# A nanobody against a helix-turn-helix protein

The most distinctive residue of this site was a phenylalanine near the target's C-terminus, where framework and loop residues of the starting nanobody met. The target was a DNA-binding helix-turn-helix protein from Actinomycetes. Every structure and binding outcome described here came from computation, not from experiment.

Target sequence: MSDTSEFEDRSSDWKTGTWPQKLWREAVGETIREARTERGDRLTDVAERAGVSTQYLSEIERGLKDPSSEVLHAVSGALDLTTREVTRRSSELIECATARLEVFLAA

Starting nanobody: QVQLVESGGGLVQPGGSLRLSCAASRSIAGTLVAGWYRQAPGKERESVASHLLLSITNYADSVKGRFTISRDNAKNTVYLQMNSLKPEDTAVYYCTTLSRSETSPSWGQGTQVTVSS

Computed backbone of the complex, before any changes:
């Protein structure tokens, strides 16, 4: 276990499920973007179905906004997904990304 | 694996700037980690900058405040903006990326950066 006080040596914190809010927002946003692009949908199409502005959806996808549970549910539904599935994909993404970052930094 | 091509290297005076580009052969939107490494003659390859997910970055101490990593998903390109260049920044710079589906990083061929008066 690392004793350092710096961010790069706190990888064990990522494994506890208490990862930083910024990382969570970005993983959720990326999950939504992946699902949208996999379907071939435009940002405007998903935003309309979810009842949000196109700008707001774009900010969610870029990890700049933390959607409420109601908005997340609506966006997930617009992508034919449950919020549970979006959450699962987001958690998996974080685990994979942090493992990959450790390989990079251990060079 | 995605193919990566670095460009933007060259000869520059101390204190100058360069912007390196790393063009990917296909979408990098799902890239989990992107980074830049460098290797000077007779030295070990070292990490210079890394980008986790969308905006989370890390830098080698020797380049903090001078270099900025970024990416443009629409252009399938990762960038390294290098300012206030010093002779010790002279190296071959390599771009690397790793997506969720890949088990090993993709690497570019490298681009030479030479900082001398």
């Amino acid at each position: 276990m690392s004793d350092t006080s710096e961010f790069e040596d706190r990888s064990s914190d990522w494994k506890t499920g208490t990862w930083p809010q910024k990382l969570w927002r970005e993983a959720v946003g990326e999950t939504i973007r992946e699902a949208r692009t996999e379907r071939g949908d435009r940002l405007t199409d998903v935003a309309e179905r979810a009842g949000v502005s196109t700008q707001y959806l774009s900010e969610i996808e870029r990890g700049l906004k933390d959607p409420s549970s109601e908005v997340l549910h609506a966006v997930s539904g617009a992508l034919d997904l449950t919020t549970r599935e979006v959450t699962r994909r987001s958690s998996e993404l974080i685990e994979c990304a942090t493992a990959r970052l450790e390989v990079f930094l251990a060079a | 694996q995605v193919q990566l091509v670095e460009s933007g290297g060259g000869l520059v005076q101390p204190g100058g700037s360069l912007r390196l580009s790393c063009a990917a052969s296909r979408s990098i939107a799902g890239t989990l980690v992107a980074g830049w490494y460098r290797q000077a003659p007779g030295k070990e390859r070292e990490s210079v900058a890394s980008h986790l997910l969308l905006s989370i970055t890390n830098y080698a101490d020797s380049v903090k405040g001078r270099f900025t990593i970024s990416r443009d998903n629409a252009k399938n390109t990762v960038y390294l903006q290098m300012n206030s260049l010093k002779p010790e920044d002279t190296a071959v710079y390599y771009c690397t990326t790793l997506s969720r589906s890949e088990t090993s990083p993709s690497w570019g061929q490298g681009t030479q950066v030479t900082v001398s008066s």

Residues are numbered sequentially along each chain, without an antibody numbering scheme. Substituted residues always belong to the binder, and their contact partners to the target. Each variant was built from the best design so far, called the parent sequence.

## CDR2 and the CDR3 salt bridge

The first variant had methionine in place of Leu53, arginine in place of Leu54 and leucine in place of Ile56. Leu53 had rested on target Leu23, Glu26, Ala27 and Leu93, Leu54 on Glu26 and Arg62, and Ile56 on Lys22 and Leu23. Against the starting design, the variant won on predicted affinity and became the parent sequence. Met53 additionally reached target Ala97, perhaps because its flexible chain fitted further between the helices. Arg54 lay near the like-charged target Arg33, and no substitution could be credited alone.

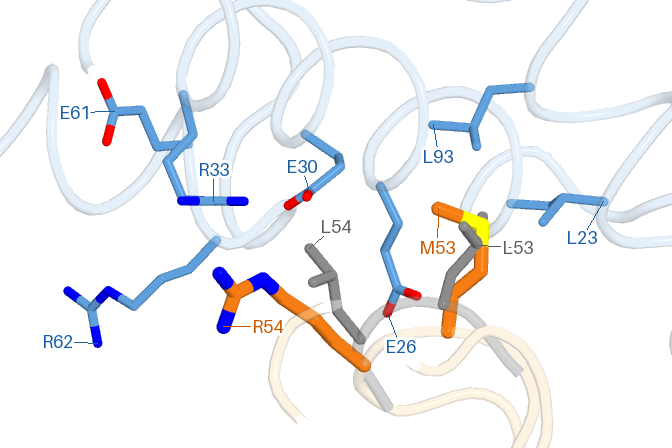
Methionine for Leu53 and arginine for Leu54 near target Leu23, Glu26 and Arg62, with old side chains gray, new ones orange and target residues blue. These views use one predicted model apiece and draw its polar contacts as dashes; a bond that most other predictions lack is treated as absent in the text.

Next came proline in place of Gly35, valine in place of Thr96 and phenylalanine in place of Arg100. Gly35 had grazed target Phe104, Thr96 had lain against it, and binder Arg100 had formed a salt bridge with Glu34. This variant was predicted to be a far weaker binder, and no reliable complex emerged. Phenylalanine could not form the salt bridge, and proline may have distorted its strand.

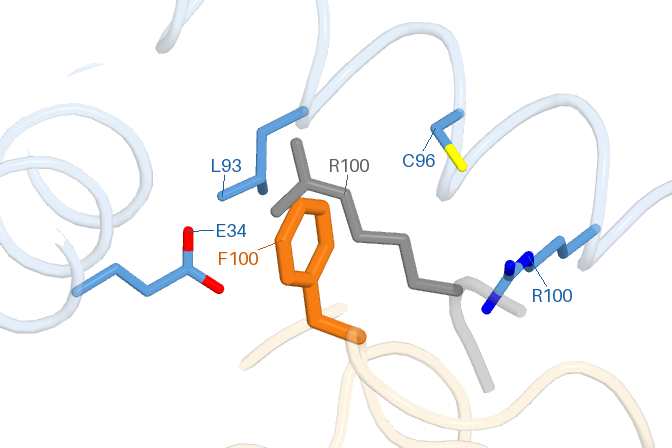
Phenylalanine for binder Arg100, with target Glu34, Leu93, Cys96 and Arg100.

Glycine in place of Met53 was paired with isoleucine in place of Leu56, which had touched target Lys22 and Leu23. Modelled affinity fell sharply, and the binder could not be placed with confidence. Since the starting design had accommodated Ile56, the missing side chain at 53 was the likelier cause.

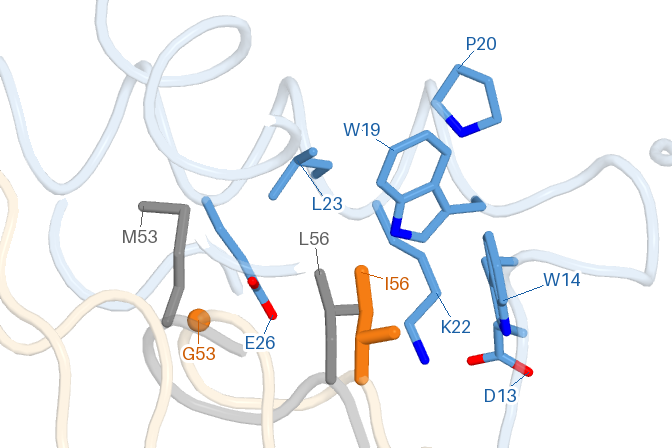
Glycine for Met53 and isoleucine for Leu56, near target Trp19, Lys22, Leu23 and Glu26.

Another variant carried tyrosine in place of Leu52, serine in place of Thr96 and lysine in place of Arg100. Leu52 had contacted target Trp19, Ala97 and Leu101, while binder Arg100 touched Cys96 as well as Glu34. Predicted binding deteriorated. Ser96 still met Phe104 and Lys100 kept the salt bridge, but the Ala97 and Cys96 contacts disappeared, suggesting poorer packing.

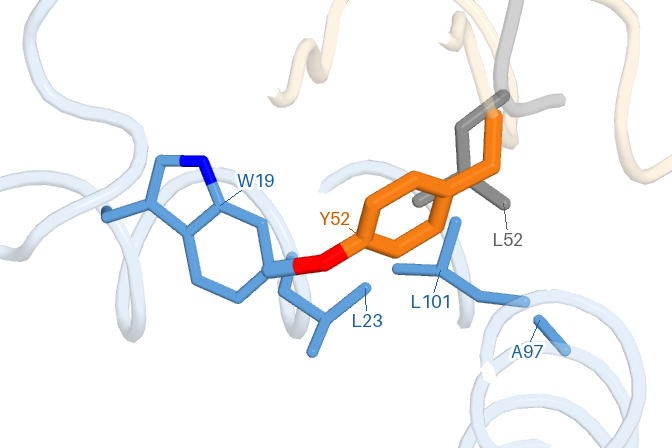
Tyrosine for Leu52, with target Trp19, Leu23, Ala97 and Leu101.

Histidine in place of Ser55, whose side chain and backbone hydrogen-bonded to target Glu26, came with asparagine in place of Arg100. The prediction was a regression from the parent sequence. His55 reached target Leu64 and the backbone of Arg62, but these gains apparently did not repay the lost side-chain bond to Glu26 and salt bridge to Glu34.

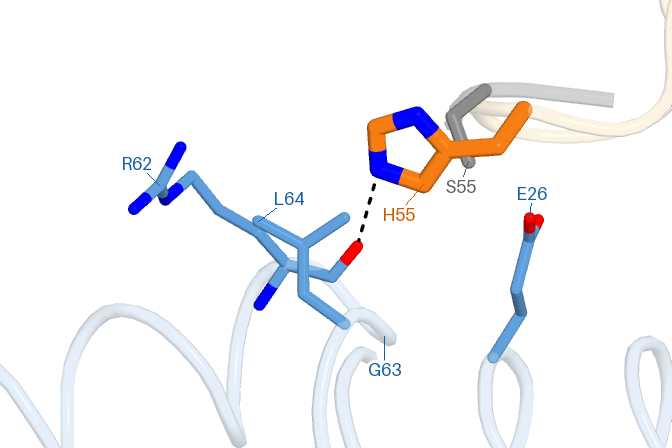
Histidine for Ser55 near target Glu26, Arg62 and Leu64, with the old binder laid onto the new pose.

Phenylalanine in place of Met53 and proline in place of Leu56 altered both contacts with target Leu23, and came with glycine in place of Ser101, which had no lasting partner. The variant lost heavily on computed affinity and gave no dependable pose. A rigid ring and a constrained backbone may have disrupted CDR2.

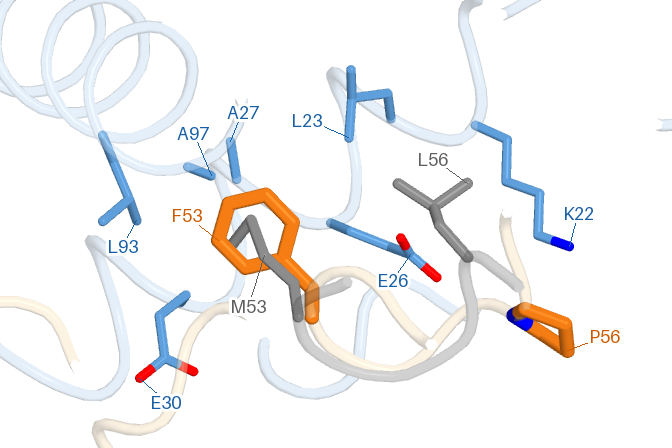
Phenylalanine for Met53 and proline for Leu56, near target Lys22, Leu23, Ala27 and Leu93.

## CDR1, CDR3 and the surroundings of target Glu26

Arginine in place of Ala29, which had no stable contact, accompanied isoleucine in place of Leu98, which touched target Arg100 and Val103. This variant was predicted to be the stronger binder and became the parent sequence. Ile98 added target Phe104, and Arg29 lay against Arg33 despite their like charges. Binder Arg54 also gained a hydrogen bond to the Arg62 backbone, and Ser55 one to Lys22, so the benefit may have been spread across the interface.

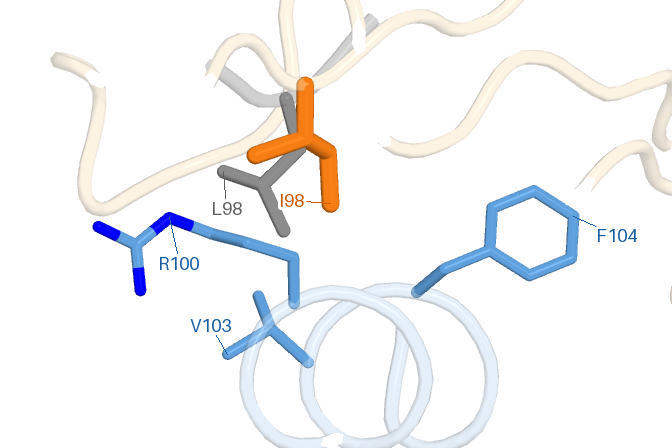
Isoleucine for Leu98, with target Arg100, Val103 and Phe104.

Serine in place of Arg29 and proline in place of Arg54 then changed the residues touching target Arg33, Glu26 and Arg62. Predicted affinity fell steeply. Ser29 found no steady partner, while Pro54 lost Arg62 and the backbone hydrogen bond to Glu26. Proline has no amide hydrogen to donate, which probably contributed.

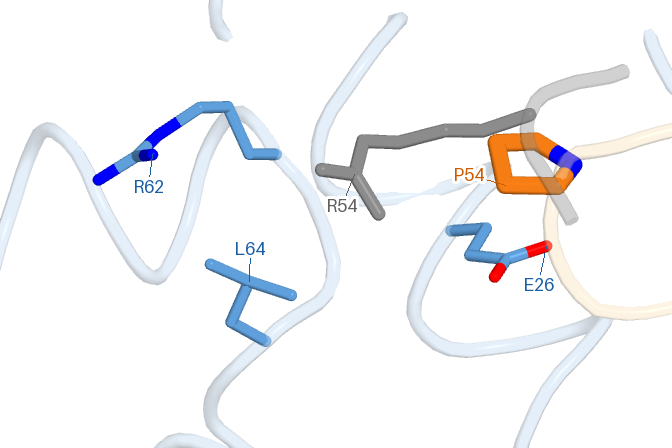
Proline for Arg54, with target Glu26, Arg62 and Leu64.

Tyrosine in place of Ser55, then hydrogen-bonded to target Lys22 and Glu26, was combined with glutamine in place of Arg100, the partner of Glu34. Modelled binding deteriorated greatly. Tyr55 merely leaned on Lys22 and Glu26, and Gln100 made no salt bridge, so polar anchors were probably missed in both loops.

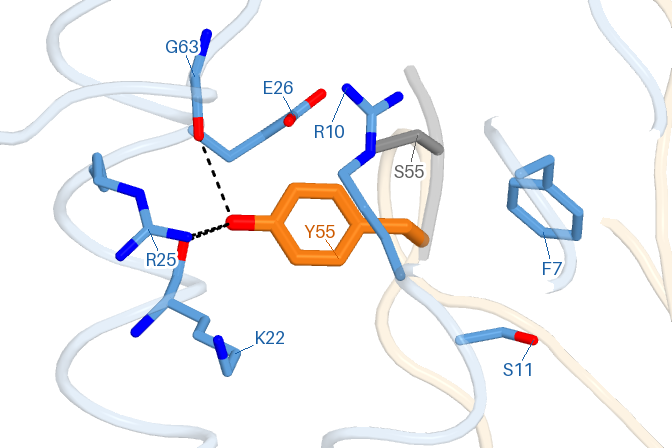
Tyrosine for Ser55, near target Lys22, Arg25 and Glu26.

Alanine in place of Gly35, beside target Phe104, came with glycine in place of Leu52, which covered Ala97 and Leu101. The computed result was a large regression. Ala35 met Phe104, but Gly52 hardly reached Leu101 and the binder shifted. Removing the leucine plausibly left a hydrophobic gap that new contacts, including a salt bridge from binder Arg54 to Glu26, could not offset.

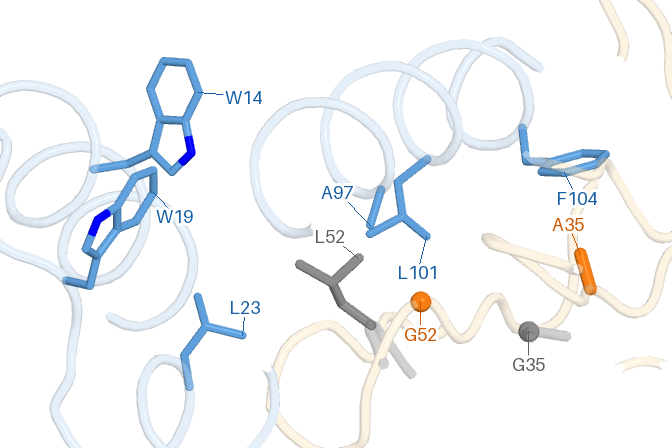
Glycine for Leu52 and alanine for Gly35, near target Ala97, Leu101 and Phe104.

Asparagine in place of Arg54 and histidine in place of Leu56 altered residues that had held target Glu26 and Arg62, and Trp19, Lys22 and Leu23, respectively. The variant lost badly on predicted affinity. Asn54 only brushed Glu26, and His56 hydrogen-bonded to Trp19 but left Lys22 and Leu23. These polar side chains seemed to loosen the loop's fit.

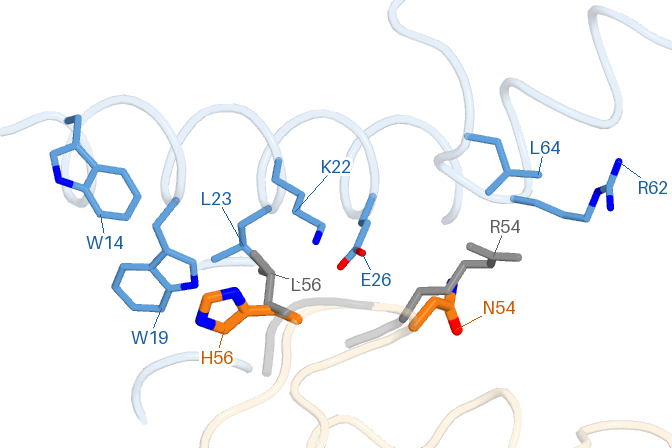
Asparagine for Arg54 and histidine for Leu56, near target Trp19, Leu23, Glu26 and Arg62.

Glycine in place of Met53 and isoleucine in place of Leu56, both over target Leu23, returned with valine in place of Ile98, a neighbour of Val103 and Phe104. The variant was expected to be much the weaker binder and had no trustworthy pose. Emptying position 53 was again a plausible cause.

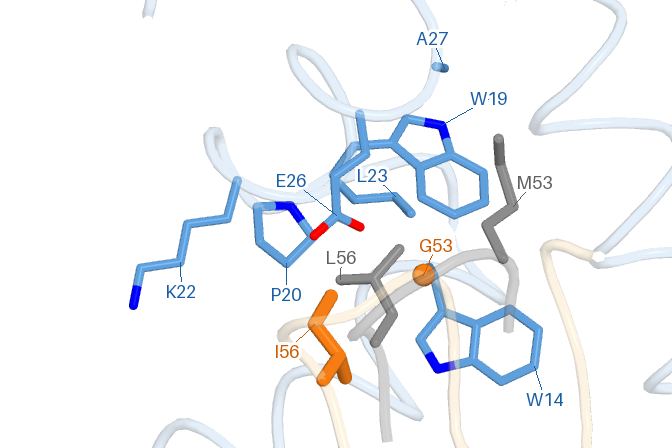
Glycine for Met53 and isoleucine for Leu56, with target Trp19, Lys22, Leu23 and Ala27.

## The target's C-terminal helix and its neighbours

Valine in place of Thr31, which lacked a steady partner, accompanied leucine in place of Pro105, which touched target Val103. Predicted affinity rose, and this variant became the parent sequence. Val31 likewise made no lasting contact, whereas Leu105 covered both Val103 and Phe104, although binder Ile98 lost Phe104. Better hydrophobic coverage was a reasonable explanation, but the two substitutions were not separated.

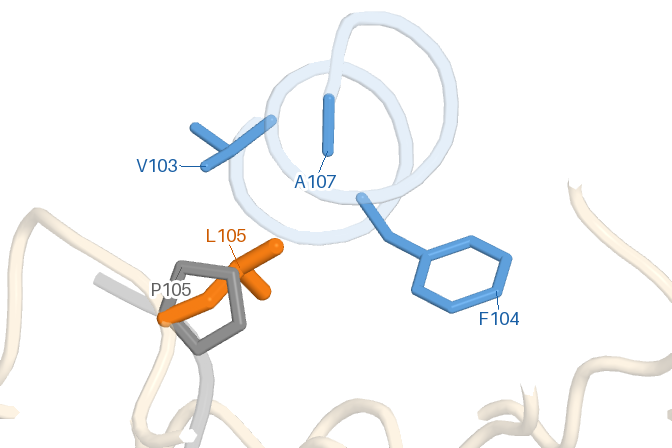
Leucine for Pro105, with target Val103, Phe104 and Ala107.

Methionine in place of Leu32, which sat on target Cys96, Ala97 and Arg100, came with leucine in place of Glu102, whose backbone bonded to target Arg100. Computed binding deteriorated severely. Yet Met32 kept its partners and added Leu93, and Leu102 kept the backbone bond. The contacts did not explain the loss, though removing a negative charge near an arginine might have mattered.

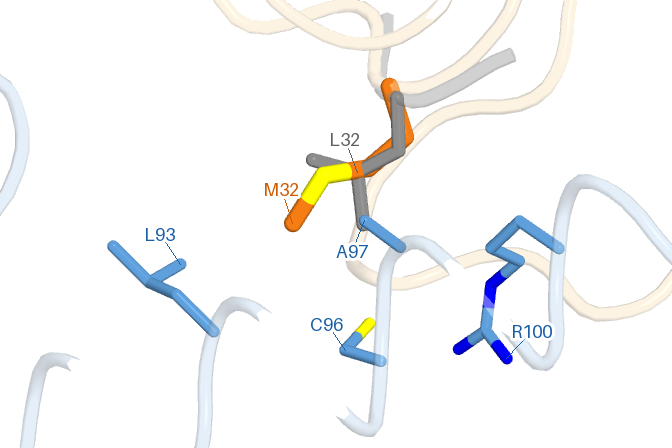
Methionine for Leu32, with target Leu93, Cys96, Ala97 and Arg100.

Tyrosine in place of Met53 and glutamine in place of Arg100 changed two residues touching target Leu93. The model indicated a major regression. Tyr53 kept only Leu23 and Glu26, and Gln100 lost Glu34, Leu93 and Cys96. The ring probably fitted poorly between the helices, compounding the missing salt bridge.

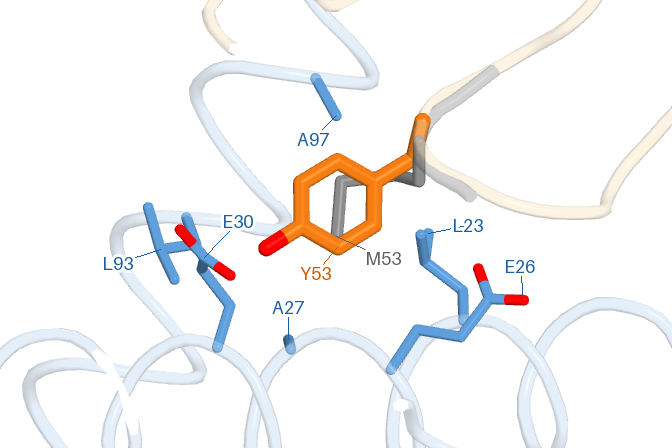
Tyrosine for Met53, with target Leu23, Glu26, Ala27, Leu93 and Ala97.

Glycine in place of Met53 and isoleucine in place of Leu56, the pair on target Leu23, were next joined by proline in place of Leu105, which covered Val103 and Phe104. The variant lost on predicted affinity. Gly53 scarcely touched Glu26, and Pro105 gave up Phe104. Binder Ile56 and Thr57 reached target Asp13, which may have softened the loss relative to earlier Gly53 variants.

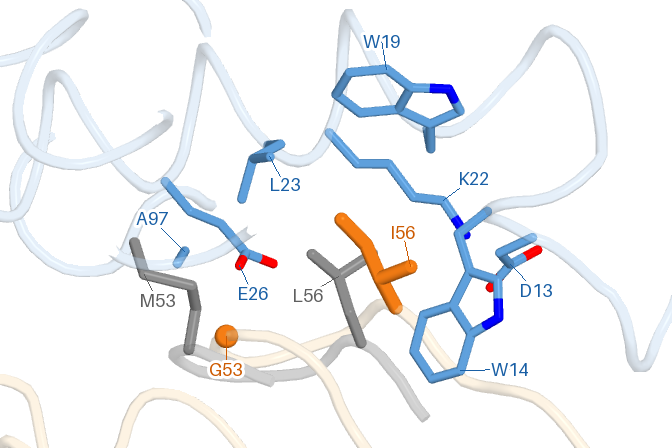
Glycine for Met53 and isoleucine for Leu56, near target Asp13, Trp19, Leu23 and Glu26.

Glycine in place of Leu32, phenylalanine in place of Leu52 and tyrosine in place of Leu105 replaced leucines lying along the target helix from Cys96 to Phe104. This variant was modelled as a far weaker binder, with no credible complex. A cavity at 32 or crowding by the rings could have been responsible.

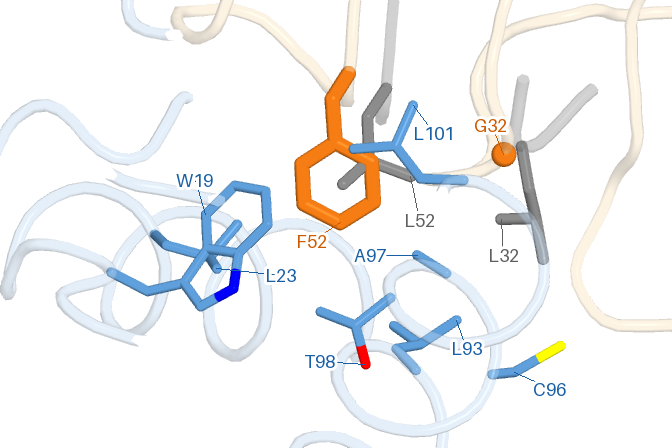
Glycine for Leu32 and phenylalanine for Leu52, near target Trp19, Cys96, Ala97 and Leu101.

Alanine in place of Arg29, phenylalanine in place of Met53 and leucine in place of Arg54 changed residues whose partners included target Arg33, Ala97 and Arg62, respectively. Predicted affinity fell a long way. Those contacts vanished, although Leu54 kept its backbone bond to Glu26. Their combined loss probably mattered, but the blame could not be divided.

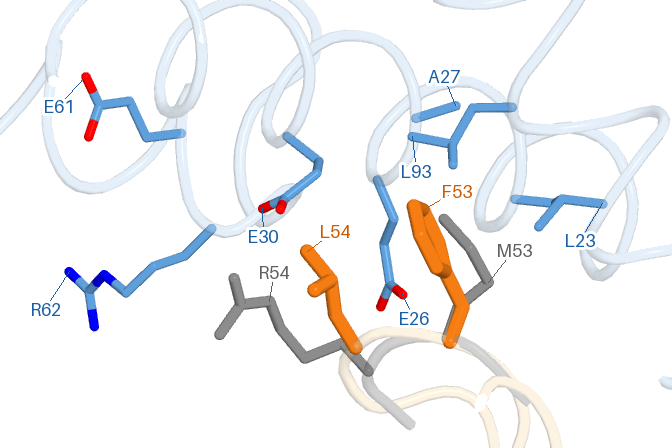
Phenylalanine for Met53 and leucine for Arg54, near target Leu23, Glu26, Arg62 and Leu93.

## What the target wants from a binder

The best design carried Arg29, Val31, Met53, Arg54, Leu56, Ile98 and Leu105. It had a confidently modelled interface and was predicted to bind far better than the starting nanobody.

Final sequence: QVQLVESGGGLVQPGGSLRLSCAASRSIRGVLVAGWYRQAPGKERESVASHLMRSLTNYADSVKGRFTISRDNAKNTVYLQMNSLKPEDTAVYYCTTISRSETSLSWGQGTQVTVSS

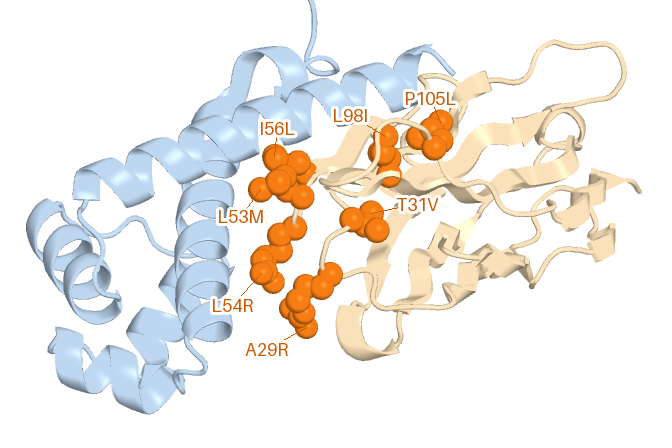
The final complex, with the target pale blue, the binder pale orange and side chains that differ from the start as orange spheres.

Because substitutions always came in groups, preferences at single positions remained inferences. The predictions favored aliphatic side chains over the target's hydrophobic surface: leucine at binder positions 32, 52 and 56, methionine at 53 between target Leu23 and Ala97, and Ile98 and Leu105 beside target Val103. Binder Val33 and Tyr37, never varied, held target Phe104.

Around that core, the predictions favored a small hydrogen-bonding serine at 55 for target Lys22 and Glu26, arginine at 54 reaching the Arg62 backbone, and arginine at 100 paired with Glu34. Binder Arg29 and Glu102 were worth retaining on less clear evidence. The predictions disfavored variants with glycine at 32, 52 or 53, aromatic rings at 52, 53 or 55, proline at 35, 54 or 56, or any tested replacement of binder Arg100.